A phenylalanine at the end of a helix, just before a loop carrying lysine and aspartate, marks this site on a gene transfer agent family protein from Pseudomonadota. Structures and outcomes here are all computed predictions, with no binding measured.

Target: MSLCAIDLEWGDGTYTFALPIAQLEELQRICDAGPMVIAERLRHGIWKIEDVHATMRLGLIGGGMAPVDAMRLVKTYVHDRPWGESALPALAVISAALFGKPDEPVGKSPADGEESVPPAQTESSTSETSTASAA

Starting nanobody: QVQLVESGGGLVQAGGSLRLSCAASGYISSIFAIGWFRQAPGKEREGVAAMLWDVPLTLYADSVKGRFTISRDKGKNTVYLQMDSLKPEDTATYYCAALVPLPGGGGEYQWGQGTQVTVSS

Residues are numbered sequentially along each chain, without an antibody numbering scheme. Initially, binder A33, F37, A50, L99 and Y109 surround that phenylalanine, target F99, while binder D54 forms a salt bridge with target R43. Each mutant is made from, and compared with, the running best.

L57P lowers predicted affinity. This CDR2 leucine lies against target L88, L91 and A92, and the mutant has no reliable placement. Proline may both shorten that hydrophobic reach and strain the backbone.

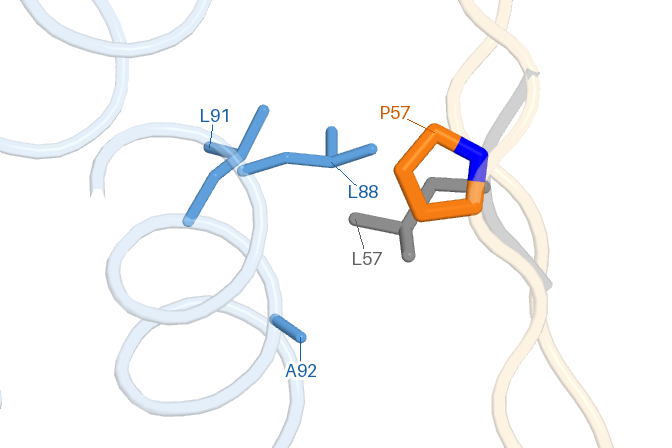
L57P on the earlier pose near target L88, L91 and A92, with the old side chain gray, the new one orange and target residues blue. The close-ups each come from a single predicted structure, whose polar contacts are dashed; the discussion ignores those that don't recur across predictions.

With G35S+L102T, the modelled interaction gets weaker. Binder G35 in CDR1 only grazes target F99, and L102 in CDR3 has no consistent contact. The mutant's position is uncertain, and these sparse contacts do not explain the loss.

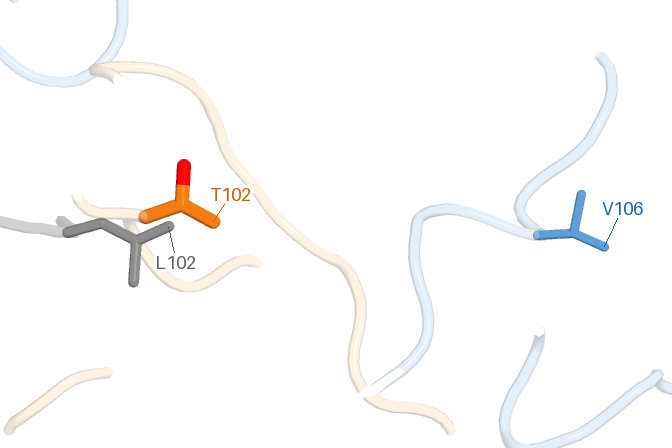
L102T near target V106.

F32Y+V55I raises predicted affinity and becomes the running best. In CDR1, Y32 keeps the phenylalanine's contacts with target M36, A39 and R43, trades L91 for E40, and hydrogen-bonds to S95. In CDR2, I55 keeps target R43 but leaves L91. The binder shifts, its Y95 meeting target A120 and its W111 leaving target P110. A ring with a hydroxyl plausibly suits this partly polar surface, though neither mutation is tested alone.

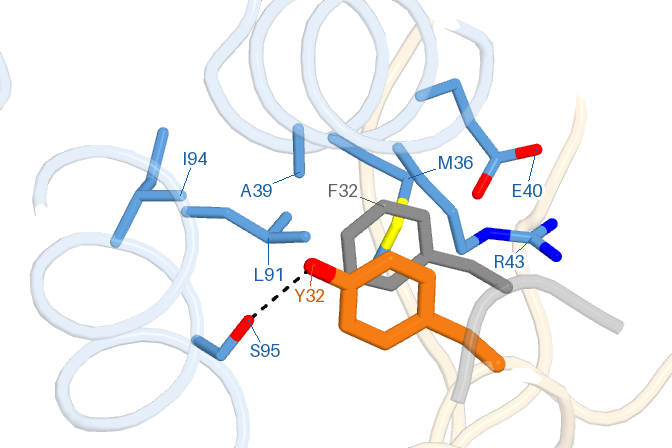
F32Y among target M36, A39, E40, R43, L91 and S95.

Predicted affinity rises with A33M+P101S, and both mutations are kept. The longer M33 in CDR1 reaches target S95 as well as F99. In CDR3, S101 replaces proline's contact with target M36 by a hydrogen bond to E40. Fuller packing, the polar bond or both may help. As the binder shifts, its Y95 leaves target A120 and its Y109 comes off target F99.

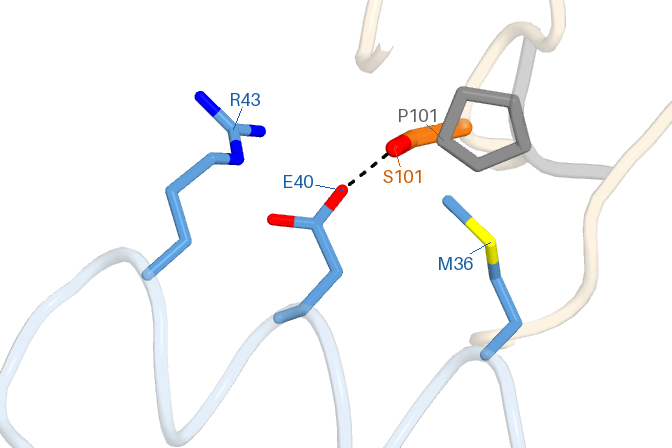
P101S beside target M36, E40 and R43.

L99Y makes the modelled interaction much weaker. The CDR3 leucine sits against target M36 and L98, and tyrosine leaves no dependable arrangement. Its rigid ring is probably too large for this hydrophobic spot.

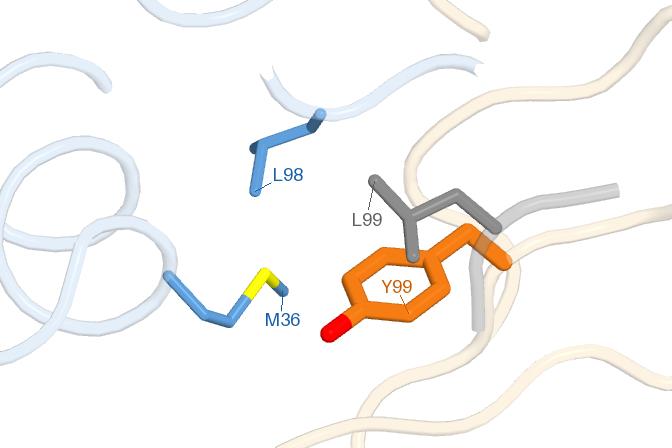
L99Y beside target M36 and L98.

After L52N, predicted affinity falls sharply. The CDR2 leucine rests on target L91, whereas asparagine hydrogen-bonds to the backbone of target R43 in a different binding arrangement. That bond apparently cannot replace the nonpolar packing.

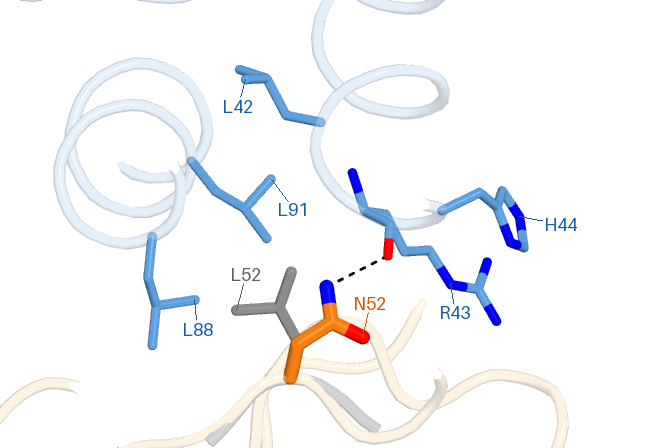
L52N near target R43, L88 and L91, with the old binder overlaid on the new pose.

M33Y+I34F gives a far weaker modelled interaction. In CDR1, M33 lies on target S95 and F99, while I34 only brushes F99. The mutant cannot be placed with confidence. Two rings may crowd a space that flexible methionine fits, but either could be responsible.

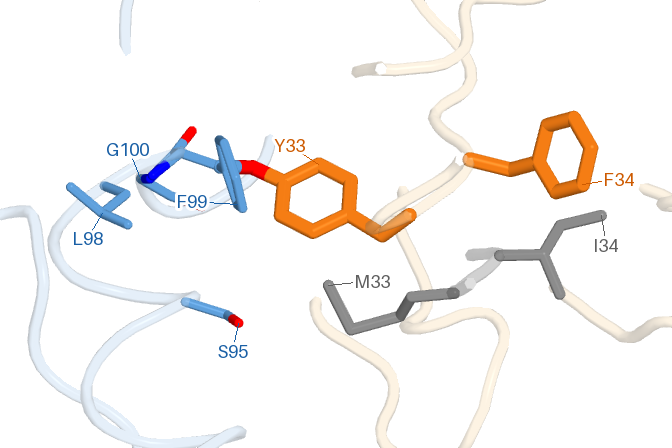
M33Y+I34F near target S95, L98 and F99.

For I34D+G105W, predicted affinity falls a long way, and the complex is uncertain. Binder I34 is marginal to target F99, as is G105 in CDR3 to target M36 and V37. Aspartate may disturb the nanobody's core, where this isoleucine usually points, or tryptophan may hinder the loop.

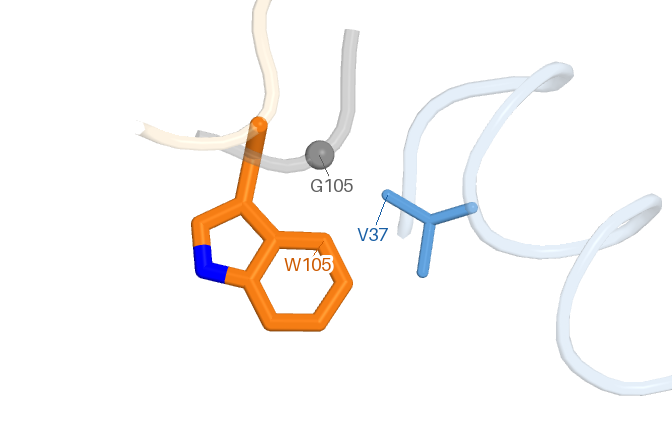
G105W on the earlier pose near target V37.

L57Y+G106E greatly weakens the modelled interaction. Y57 keeps target A92 but exchanges L91 for L8, while CDR3 position 106 still only skims target M36. The binder moves, with its I55 losing target R43 and its L59 losing target S95. The bulkier ring may be pushing CDR2 out of place.

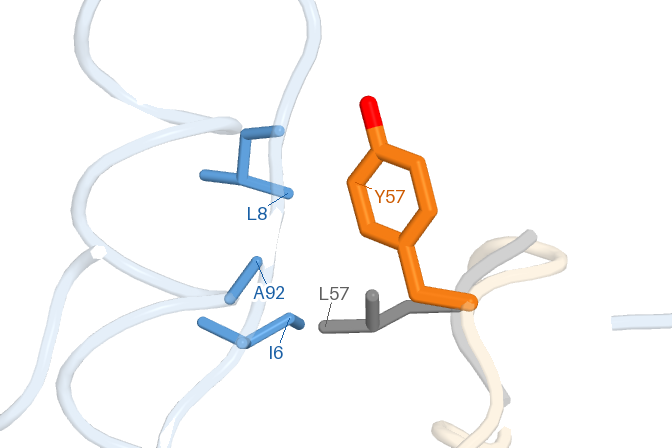
L57Y near target I6, L8 and A92, with the old binder overlaid on the new pose.

S101P+G105P brings a large fall in predicted affinity, with no settled placement. It removes the hydroxyl that bonds to target E40 and stiffens CDR3 beside target M36 and V37. Earlier designs accommodate P101, so proline at 105 is a suspect, though the effects are not separated.

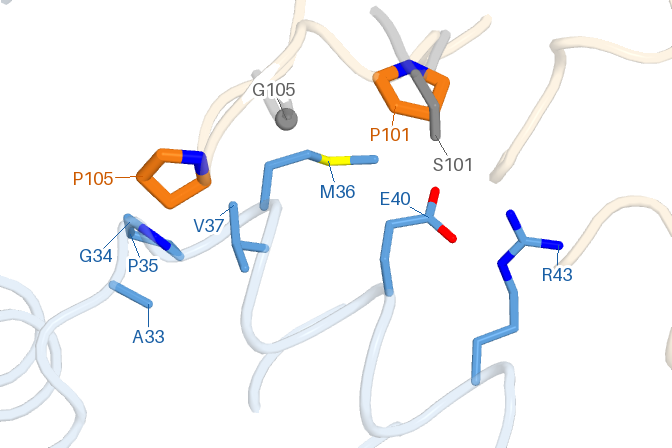
S101P+G105P on the earlier pose near target M36, V37, E40 and R43.

The modelled interaction is much weaker with L59Y+G105E. L59 in CDR2 covers target S95 and A96, and binder G105 lies at the fringe of target M36 and V37. No trustworthy complex emerges. Tyrosine may fit poorly against the helix, or the loop may need glycine's flexibility.

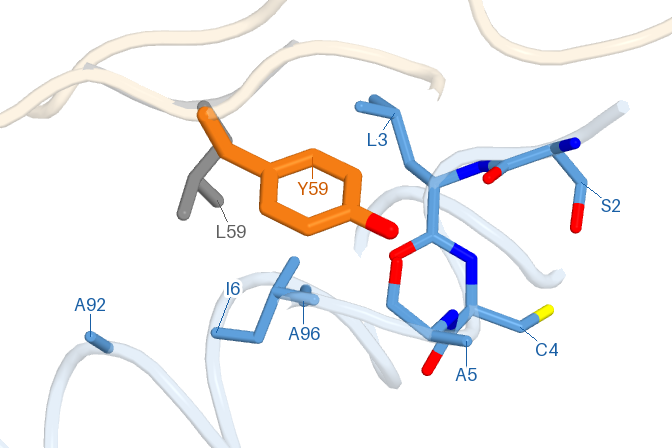
L59Y on the earlier pose near target I6, A92 and A96.

With L57Y+G106M, predicted affinity falls steeply. Y57 holds target A92 but loses L91, and M106, like the glycine, hardly reaches target M36. Both L57Y mutants lose L91, which casts suspicion on tyrosine, although both also replace G106.

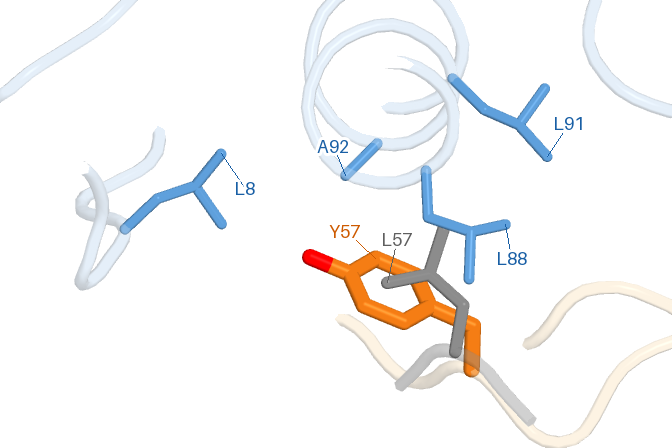
L57Y near target L8, L88, L91 and A92.

L52Q+G105D leaves the modelled interaction far weaker and the binder's position unclear. A polar amide replaces the leucine against target L91, and a charge arrives near target M36 and V37. Together with L52N, this suggests that position 52 favors a nonpolar side chain, although aspartate may contribute.

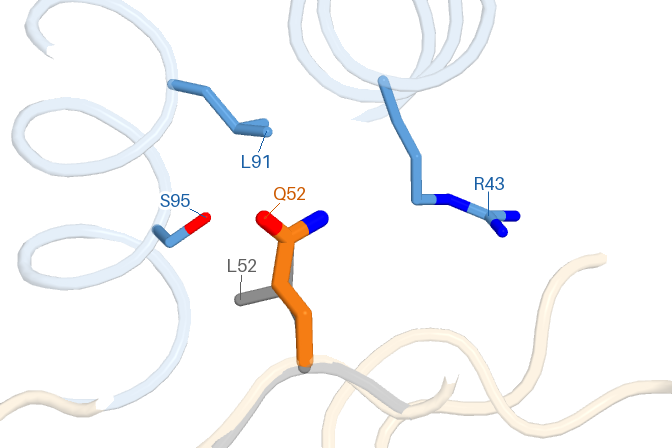
L52Q on the earlier pose near target R43, L91 and S95.

Predicted affinity falls heavily with Y32M+G35R, which yields no credible complex. Methionine lacks the ring that rests on target M36, A39 and R43 and the hydroxyl that bonds to S95. Arginine adds bulk and charge where glycine just reaches target F99. Either could account for the loss.

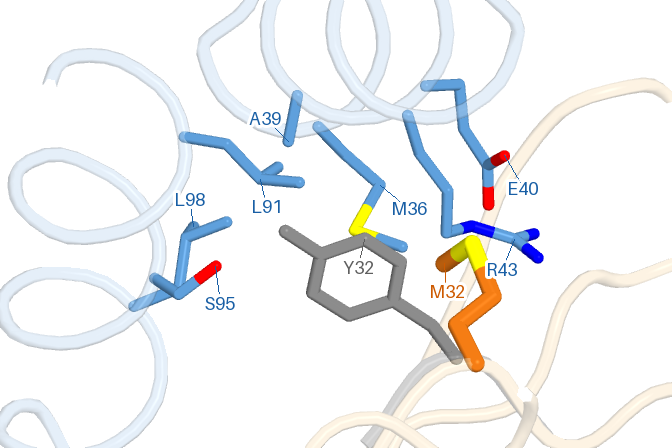
Y32M on the earlier pose among target M36, A39, R43 and S95.

Y109R strengthens the modelled interaction and is carried forward. The CDR3 tyrosine hydrogen-bonds to the backbone of target L98. Arginine instead bonds to the backbone of target F99 and K101, lies against F99 and forms a salt bridge with D103. Its long stem and positive tip seem well matched to a helix end followed by an acidic loop.

The binder also shifts: the backbone of its S29 and I31 now bonds to target R43, and its M33 reaches target A96. Meanwhile binder Y32 loses its bond to target S95, binder F37 leaves target P102, and binder L52 leaves target L91.

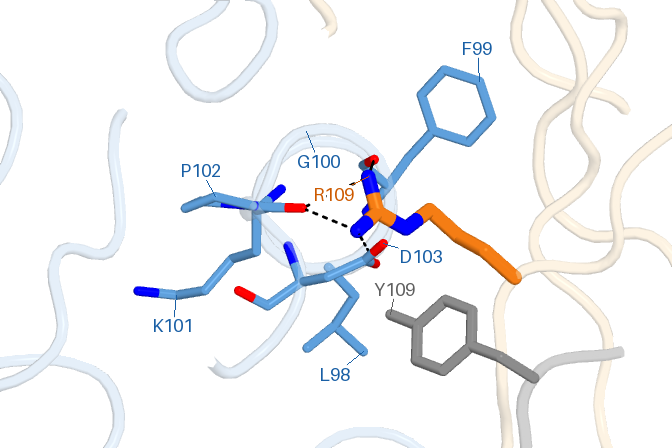
Y109R beside target L98, F99, K101 and D103.

A98L+V100M sharply lowers predicted affinity, and the binder sits differently. In CDR3, L98 remains marginal to target F99, as alanine is, while M100 loses valine's faint contact with target M36. These contacts explain little, though the added bulk may reshape the loop.

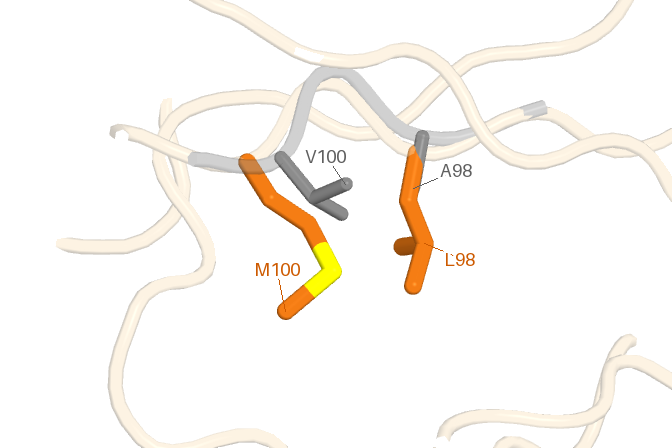
A98L+V100M, with the old binder overlaid on the new pose and no target residue close enough to draw.

With S29E+A97W, the modelled interaction gets far weaker and loses any dependable geometry. S29 in CDR1 bonds to target R43 through its backbone, so a new side chain need not help. A97 in CDR3 lies against target F99, where tryptophan may be too large.

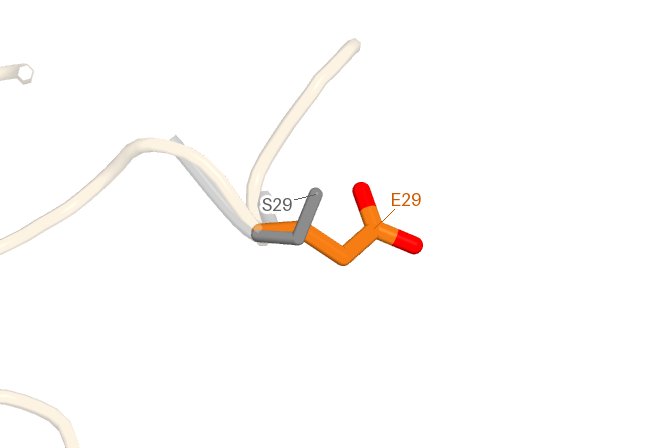
S29E on the earlier pose, with no target residue close enough to draw.

Y32E+A50I causes a large fall in predicted affinity, leaving the placement uncertain. Glutamate replaces the ring against target M36, A39, E40, R43 and L91, bringing like charge near E40. In CDR2, isoleucine may crowd target F99 where alanine fits. Their contributions cannot be separated.

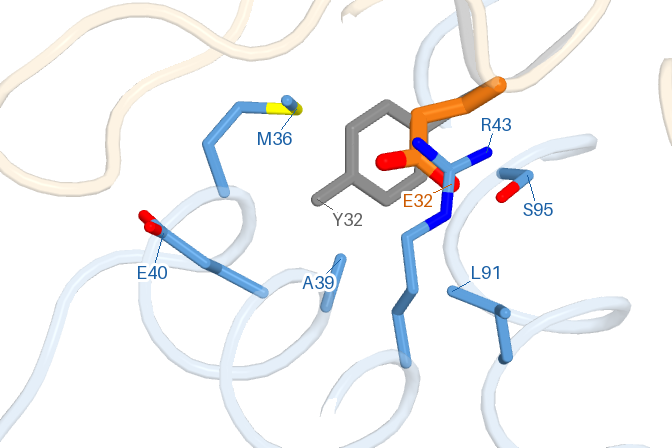
Y32E on the earlier pose among target M36, A39, E40, R43 and L91.

The best design overall carries F32Y+A33M+V55I+P101S+Y109R. Its predicted affinity is far above the starting design's, and its interface is modelled with confidence.

Final nanobody: QVQLVESGGGLVQAGGSLRLSCAASGYISSIYMIGWFRQAPGKEREGVAAMLWDIPLTLYADSVKGRFTISRDKGKNTVYLQMDSLKPEDTATYYCAALVSLPGGGGERQWGQGTQVTVSS

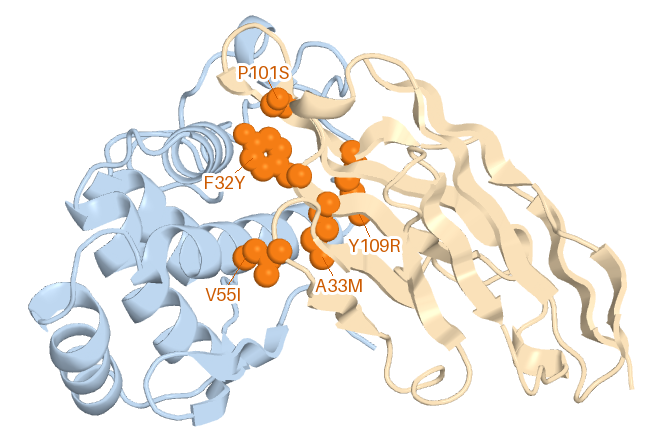
The final complex, with the target pale blue, the binder pale orange and side chains that differ from the start as orange spheres.

The predictions favor a close nonpolar fit around target F99, supplied by binder M33, F37, L99 and the small A50 and A97. They also favor arginine at binder 109, reaching target D103 and the nearby backbone, and an aromatic residue at binder 32 against target M36, A39, E40 and R43. Target R43 is further held by binder D54 and the CDR1 backbone. CDR2 fares best with aliphatic side chains, ending with L52 on target A92, I55 on target L88, and L57 and L59 on target I6.

The clearest things to avoid in these models, each tested alone, are asparagine at binder 52, proline at 57 and tyrosine at 99. Evidence from paired mutations only also argues against extra bulk around target F99, tyrosine at binder 57 or 59, and replacing the CDR3 glycines at 105 and 106.